# Mutating an antibody Fv against a bacterial cupin

Target, a bacterial cupin: MIHRAKDLKCEIREKMRGGNGKVKIEHFWEAGKDLKAKTRLCAKLTLEPGDSIGFHTHDNEEEVYIITRGEAEAEDNGKTEKLFPGDTILTGGGAGHSIKSVGKEPLEVIAVIHCYQ

Starting Fv, with heavy (H:) and light (L:) chains each numbered sequentially: VH: EVQLVQSGAEVKKPGSSVKVSCKASGYDFNYEEYSWVRQAPGQGLEWMGEIRPDYGRTYYAQKFQGRVTITADESTSTAYMELSSLRSEDTAVYYCARGEYDDSYLAYWGQGTLVTVSS VL: NFMLTQPHSVSESPGKTVTISCTRSSGDIGRTPVQWYQQRPGSAPTTVIYRGNKRPSGVPDRFSGSIDSSSNSASLTISGLKTEDEADYYCQSVDGRLGIRVFGGGTKLTVL

Predicted starting complex, target first:
């Protein structure tokens, strides 16, 4: 199956997980509708400068963030680091993370959540 | 202000079921998880399970698998815990508790519901 | 499937410092967030520490938390003890693979 970028399902979440501003979520494929595997998120996230996703945990699952544009400040299990395009984060098994757009350009992140079952 | 108000105390016979309600106010129900924690007389806190309404996922402690059902009704902002096949050792105060946006901890607690299981 | 072990009771005088330990039997305690709850008699629990060492708004800074990876334990430290600190204290960790919260057995703090 091929899904064109202009046809992706888009939603905007405000104060996602208690973060600042809003997050634009463009689903590459919808979980439970298109995806048959134990993947519950496969999307591009866009955060304008200063916007963020608040700290939250991933229980019985793991999430991969892949930075593709912009600059991020991320907390991963108590440690805060700056991230640039090409950097990745893996958080799961009860660990938590947060992420903030800190550059001049929008932060773009590919996010995938795999459920353990 | 966030508040969790639980249903009143109940007296039950062994073998029956109980359903405790927890009505939430002062926040958006869709973004919070609800945990149920019980405390037998003179004993410690025991986590029973939780639900995340906007994810539809439930988690149960192994001890309660098959006997506990946790549900939520978004339209009334109410969570429920049902415990079946009651025994005398199920006599406890049952708390509902909610995380905040940071879901690592239980930020808000209901007043507790005493359930007494006696012959 | 792990246990959190706390001392059954601790006591100390007003103005002094007490530390309550919480040891995890298996799995790394530092891998997931650790919370501490205070429960006064007849009341619901309240959170005094979350994510190992953070305080919710309104919790005095004399409450602090730490993680010691070498002993696989968490600690709650209360300095400048007040009689109002007399309560039961519970640590809480998670089995992140199963999404299960686990409470410690609790510690009764007496302020003499």
């Amino acid at each position: 199956m091929i899904h064109r970028a202009k046809d992706l399902k888009c939603e905007i979440r405000e104060k996602m997980r208690g973060g600042n501003g809003k997050v634009k979520i463009e689903h590459f494929w919808e979980a439970g509708k298109d995806l048959k595997a134990k993947t519950r998120l496969c999307a591009k996230l866009t955060l304008e400068p200063g916007d963020s996703i608040g700290f939250h945990t991933h229980d019985n699952e793991e999430e991969v963030y892949i930075i593709t544009r912009g600059e991020a400040e991320a907390e991963d299990n108590g440690k805060t680091e700056k991230l640039f395009p090409g950097d990745t984060i893996l958080t799961g098994g009860g660990a938590g993370h947060s992420i903030k757009s800190v550059g001049k350009e929008p932060l773009e992140v590919i996010a995938v959540i795999h459920c353990y079952q | 202000e966030v508040q969790l108000v639980q249903s009143g105390a109940e007296v039950k016979k062994p073998g029956s079921s109980v359903k405790v309600s927890c009505k939430a106010s002062g926040y958006d129900f869709n973004y919070e998880e609800y945990s149920w924690v019980r405390q037998a007389p003179g004993q410690g806190l025991e986590w029973m399970g939780e639900i995340r309404p906007d994810y539809g996922r439930t988690y149960y402690a192994q001890k309660f698998q098959g006997r506990v059902t946790i549900t939520a009704d978004e339209s009334t902002s109410t969570a429920y815990m049902e415990l079946s096949s009651l025994r005398s050792e199920d006599t406890a105060v049952y708390y509902c508790a909610r995380g905040e946006y940071d879901d690592s901890y239980l930020a808000y607690w209901g007043q507790g519901t005493l359930v007494t299981v006696s012959s | 499937n792990f246990m959190l072990t706390q001392p059954h009771s601790v006591s100390e005088s007003p103005g002094k410092t007490v530390t309550i330990s919480c040891t995890r039997s298996s799995g790394d305690i530092g891998r997931t967030p650790v919370q501490w709850y205070q429960q006064r008699p007849g009341s619901a629990p309240t959170t005094v520490i979350y994510r190992g060492n953070k305080r919710p708004s309104g919790v005095p800074d004399r409450f602090s938390g730490s993680i010691d990876s070498s002993s696989n334990s968490a600690s709650l430290t209360i300095s400048g003890l007040k009689t109002e600190d007399e309560a039961d204290y519970y640590c809480q960790s998670v089995d992140g693979r199963l999404g299960i919260r686990v409470f410690g057995g609790g510690t009764k703090l007496t302020v003499l």

All structures and outcomes below were predicted rather than measured, and real binding may differ.

## Round 1: H:D102->R

Our model suggested that H:D102->R greatly hindered recognition of the target. The aspartate, in CDR-H3, had only grazed target F55, yet with arginine the complex could not be placed reliably. A long, positive side chain may have been hard to accommodate near target R17.

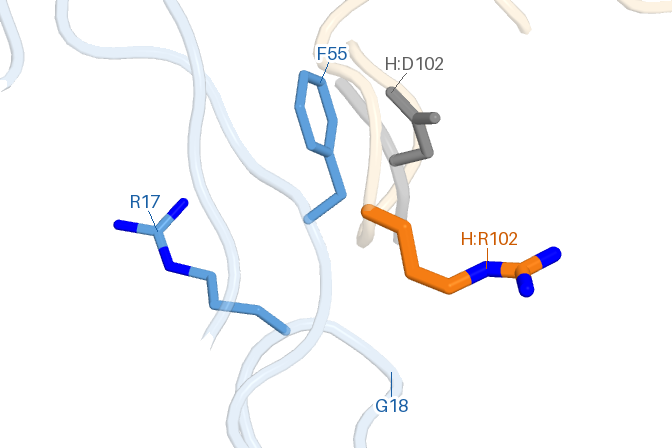
H:D102->R, with the old side chain gray, the new one orange, and target R17, G18 and F55 blue. Dashes in these pictures mark polar contacts in a single prediction; the text counts only contacts that most of the models share.

## Round 2: H:D102->G

The H:D102->G change was predicted to hurt binding. Glycine brushed target R17, F55, H56 and T57, but neighbouring H:D103 lost its salt bridge to target R17 and its hydrogen bonds to target T57. Glycine frees the backbone, which probably let the loop shift away from those partners. The parent was retained.

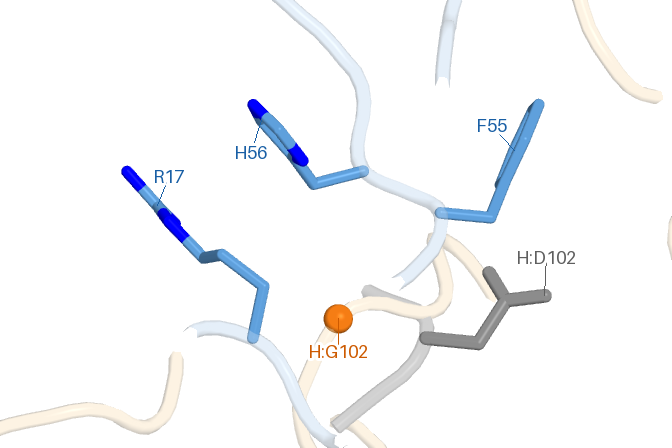
H:D102->G beside target R17, F55 and H56.

## Round 3: L:G99->R

Predicted affinity after L:G99->R stood far below that of the parent. This CDR-L3 glycine had lightly touched target D59 and N60. Although arginine might have paired with that aspartate, no dependable binding geometry emerged, suggesting that the loop needed glycine's small size or flexibility.

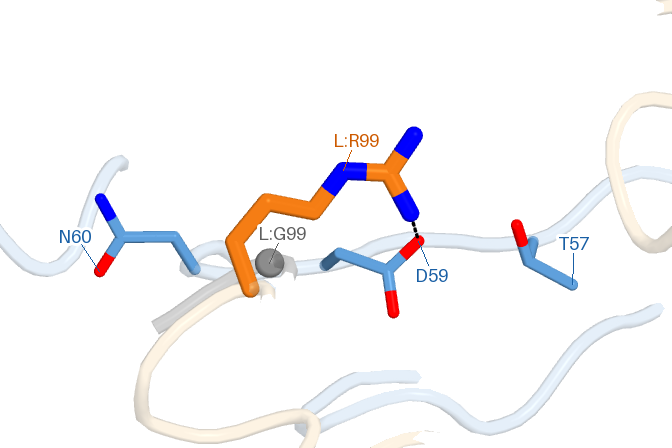
L:G99->R beside target T57, D59 and N60.

## Round 4: L:V94->L

Our model suggested that L:V94->L severely impaired recognition. The CDR-L3 valine had made only glancing contact with target G94, and the variant's placement was uncertain. Leucine is also hydrophobic but reaches farther and branches differently, so it may have disturbed the loop. The contacts alone did not explain so large a loss.

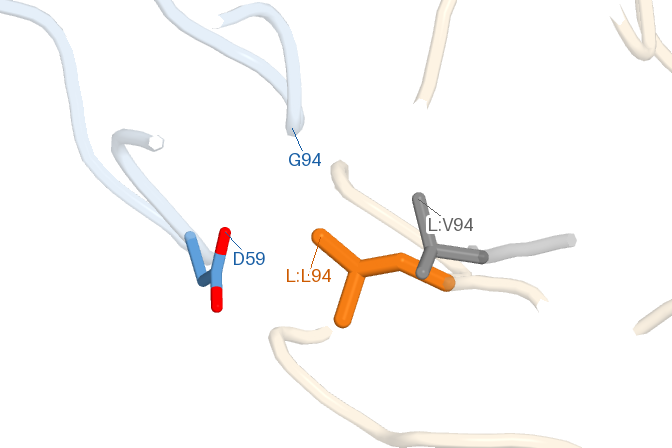
L:V94->L beside target D59 and G94.

## Round 5: L:R51->Y

The L:R51->Y change was predicted to hurt binding badly. In CDR-L2, arginine had both rested against target F55 and formed a salt bridge with target E75. Tyrosine gave no reliable complex. Its ring could in principle pack against phenylalanine, but it lacks the charge to pair with glutamate, a likely cause of the loss.

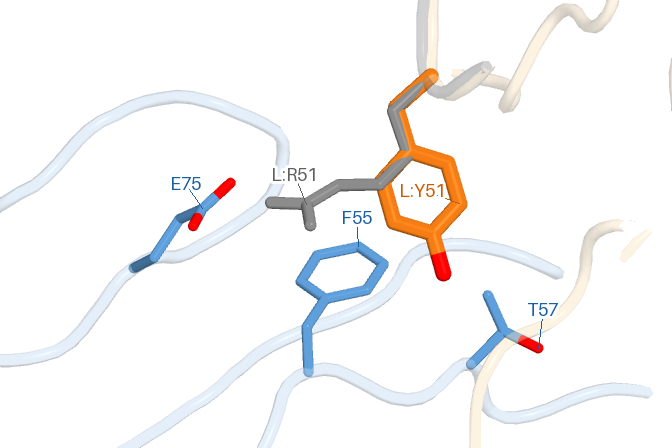
L:R51->Y laid onto the parent's pose, with target F55, T57 and E75.

## Round 6: L:G96->A

Computed affinity after L:G96->A fell far below the parent's. The glycine, in CDR-L3, had joined target N60 through a hydrogen bond between their backbones. With alanine, the model could not settle on a binding arrangement. Where main chains approach so closely, even a methyl group may crowd the site or restrict a necessary turn.

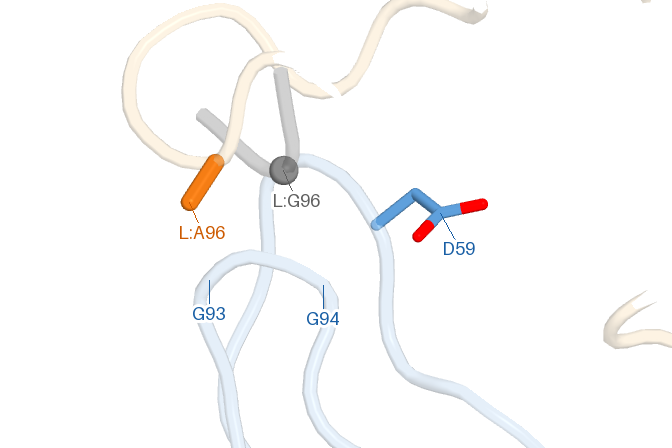
L:G96->A beside target D59, G93 and G94.

## Round 7: H:R57->Q

Our model suggested that H:R57->Q hindered recognition. This CDR-H2 arginine had formed a salt bridge with target E61 while lying near the like charge of target R40. Neutral glutamine left the pose uncertain, so arginine's charge or reach apparently outweighed any repulsion. The starting design remained the parent.

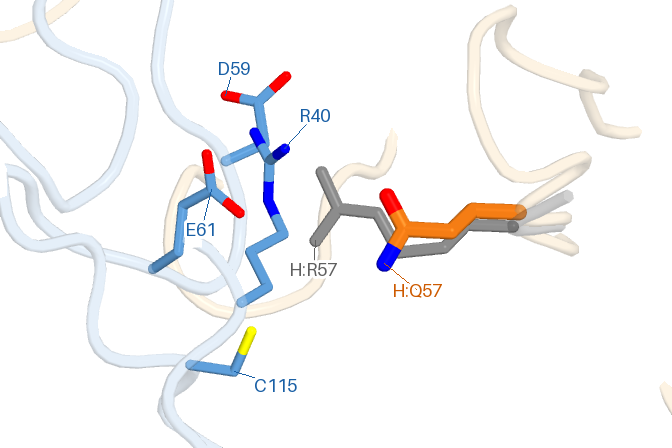
H:R57->Q beside target R40, D59, E61 and C115.

## Round 8: L:R97->I

The L:R97->I change was predicted to help binding. Arginine at this CDR-L3 position had merely skimmed target N60, G93 and Y116. Isoleucine packed against target Y116, and its backbone hydrogen-bonded to target N60. A compact hydrophobic side chain probably suited the aromatic surface better than a flexible, charged one. This variant became the parent.

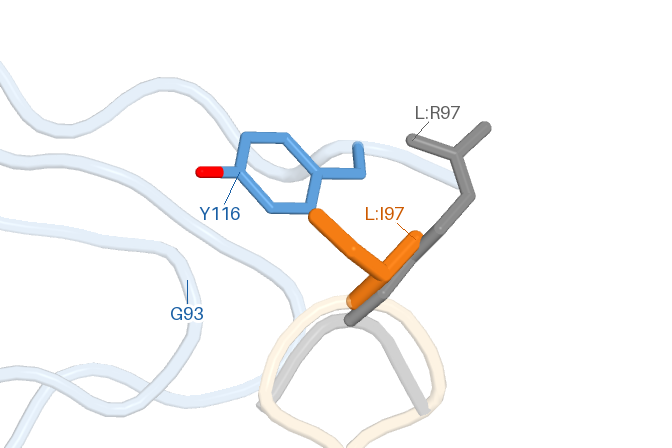
L:R97->I beside target G93 and Y116.

## Round 9: L:R31->Q

Modelled affinity after L:R31->Q stood about level with that of the parent. In the current parent, this CDR-L1 arginine only brushed target N77, G94 and A95, and glutamine did the same. The charge seemed to contribute little, and the mutation was not kept.

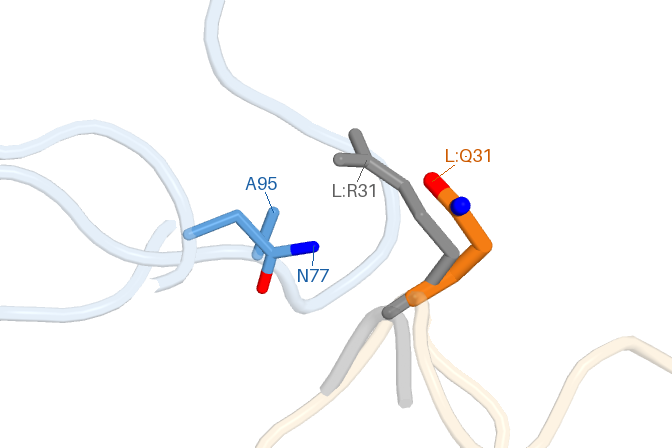
L:R31->Q beside target N77 and A95.

## Round 10: L:L98->K

Our model suggested that L:L98->K left recognition essentially unchanged. Either side chain at this CDR-L3 position made only marginal contact with target N60. Elsewhere, H:Y55 gained a hydrogen bond to the backbone of target R40, and H:R57 packed against target C115. These additions brought no evident advantage, and leucine stayed.

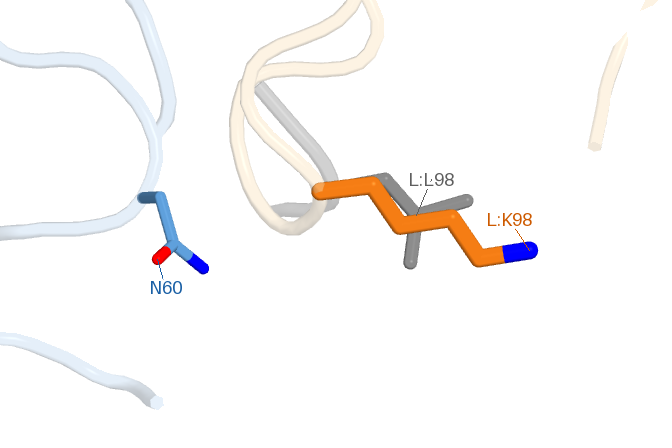
L:L98->K beside target N60.

## Round 11: H:Y55->R and H:D102->S

Together, H:Y55->R and H:D102->S were predicted to hurt binding. The CDR-H2 tyrosine had no persistent target contact in this parent, and arginine scarcely reached target A31. Serine exchanged the aspartate's light touch on target F55 for packing against target R17.

Meanwhile, H:D103 lost its salt bridge to target R17 and its packing against target H56. Those losses may have outweighed the separation of H:E50 from the like-charged target D59. Neither mutation could be blamed individually, and neither was kept.

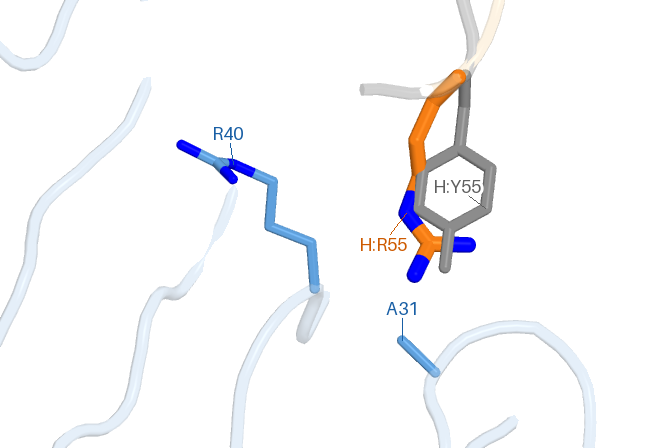
H:Y55->R beside target A31 and R40.

## Round 12: H:Y101->N

Predicted affinity after H:Y101->N stood above that of the parent. Asparagine preserved the CDR-H3 tyrosine's packing against target R17 and G18 and added a hydrogen bond from its own backbone to that arginine, although H:D103 stopped packing against target H56. The smaller residue perhaps let the main chain approach more favorably. The new parent carried both H:Y101->N and L:R97->I.

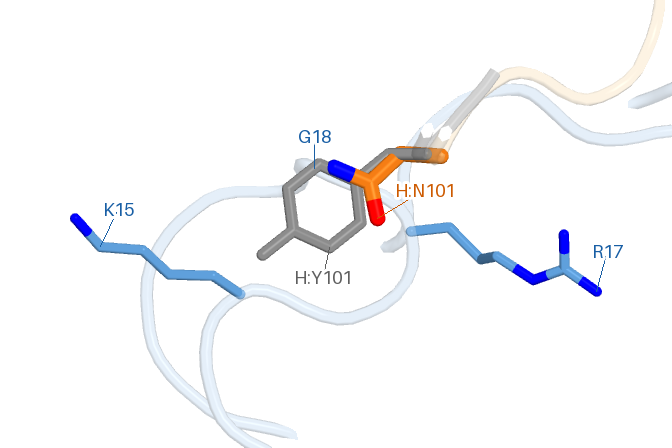
H:Y101->N beside target K15, R17 and G18.

## Round 13: H:D102->V

Our model suggested that H:D102->V strongly hindered recognition. The aspartate had by now packed against target F55, whereas valine lay against target G18. H:N101 lost its backbone hydrogen bond to target R17, and H:D103 lost both its salt bridge to that residue and its bond to the backbone of target T57.

H:S104 gained a hydrogen bond to target T57, but H:R52 came near the like-charged target R40. The branched, hydrophobic valine appeared to rearrange the loop at the expense of its neighbours, and it was not kept.

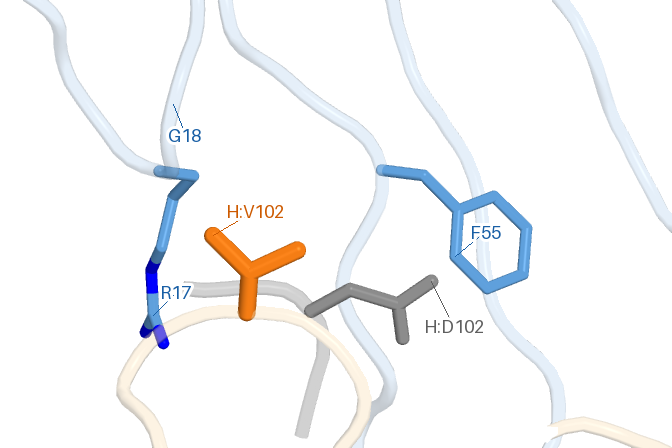
H:D102->V beside target R17, G18 and F55.

## Round 14: H:N101->S and L:G99->D

The combination of H:N101->S and L:G99->D was expected to hurt binding severely. Asparagine had engaged target R17 and G18, while glycine had grazed target D59 and N60. The double mutant yielded no trustworthy pose and was set aside. Since both charges at L:G99 had now accompanied large losses, a need for glycine was plausible, although serine could also have contributed.

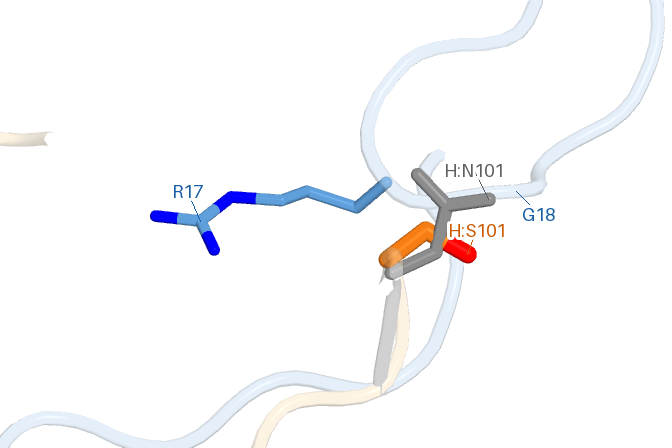
H:N101->S beside target R17 and G18.

## Round 15: H:E33->R and H:D102->G

Computed affinity after H:E33->R and H:D102->G rose above the parent's. The CDR-H1 glutamate had lacked a stable target partner. Arginine formed a salt bridge with target D59 and hydrogen bonds with target T57, including its backbone. Glycine gave up the aspartate's packing against target F55 and bonded backbone to backbone with target T57.

Nearby residues also changed partners. H:D103 packed against target F55 and lost its salt bridge to target R17, while H:Y31 replaced H:N101 in making a backbone hydrogen bond to that arginine. H:E50 no longer lay close to target D59.

Because H:D102->G alone had been unfavorable in the starting design, its effect probably depended on its surroundings. The arginine was never tested alone, so the gain belonged to the pair, and both were kept.

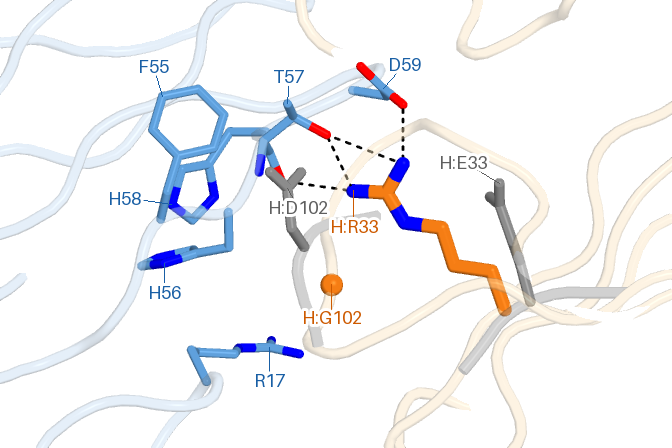
H:E33->R and H:D102->G beside target R17, F55, H56, T57, H58 and D59.

## The final design and what the predictions favored

The best design combined L:R97->I, H:Y101->N, H:E33->R and H:D102->G. It was predicted to bind far better than the start, with a confidently modelled interface.

Final sequence: VH: EVQLVQSGAEVKKPGSSVKVSCKASGYDFNYERYSWVRQAPGQGLEWMGEIRPDYGRTYYAQKFQGRVTITADESTSTAYMELSSLRSEDTAVYYCARGENGDSYLAYWGQGTLVTVSS VL: NFMLTQPHSVSESPGKTVTISCTRSSGDIGRTPVQWYQQRPGSAPTTVIYRGNKRPSGVPDRFSGSIDSSSNSASLTISGLKTEDEADYYCQSVDGILGIRVFGGGTKLTVL

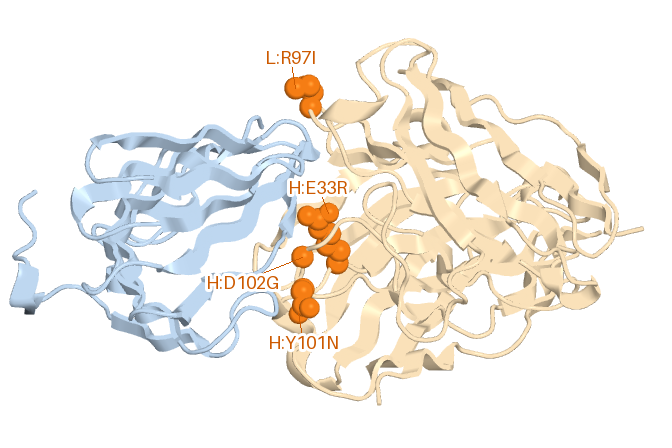
The final complex, with the target pale blue, the binder pale orange, and side chains that differ from the start as orange spheres.

The predictions favored arginines facing the target's acidic residues: H:R33 and H:R52 at target D59, and L:R51 at target E75 and the nearby F55. Arginine was also preferred to glutamine at H:R57, which ended up against target C115 and hydrogen-bonded to the backbone of target Q117.

They also favored compact residues where the binder's backbone made the bond, as with L:G96 at target N60 and, alongside H:R33, H:G102 at target T57. Hydrophobic L:I97 suited target Y116, and the modest, polar H:N101 suited target R17 and G18. L:R31 and L:L98 tolerated the replacements tried.

The changes to avoid, according to the model, were added bulk at L:V94, L:G96 or L:G99, loss of arginine at L:R51 or H:R57, and replacement of H:D102 on its own, especially by arginine or valine.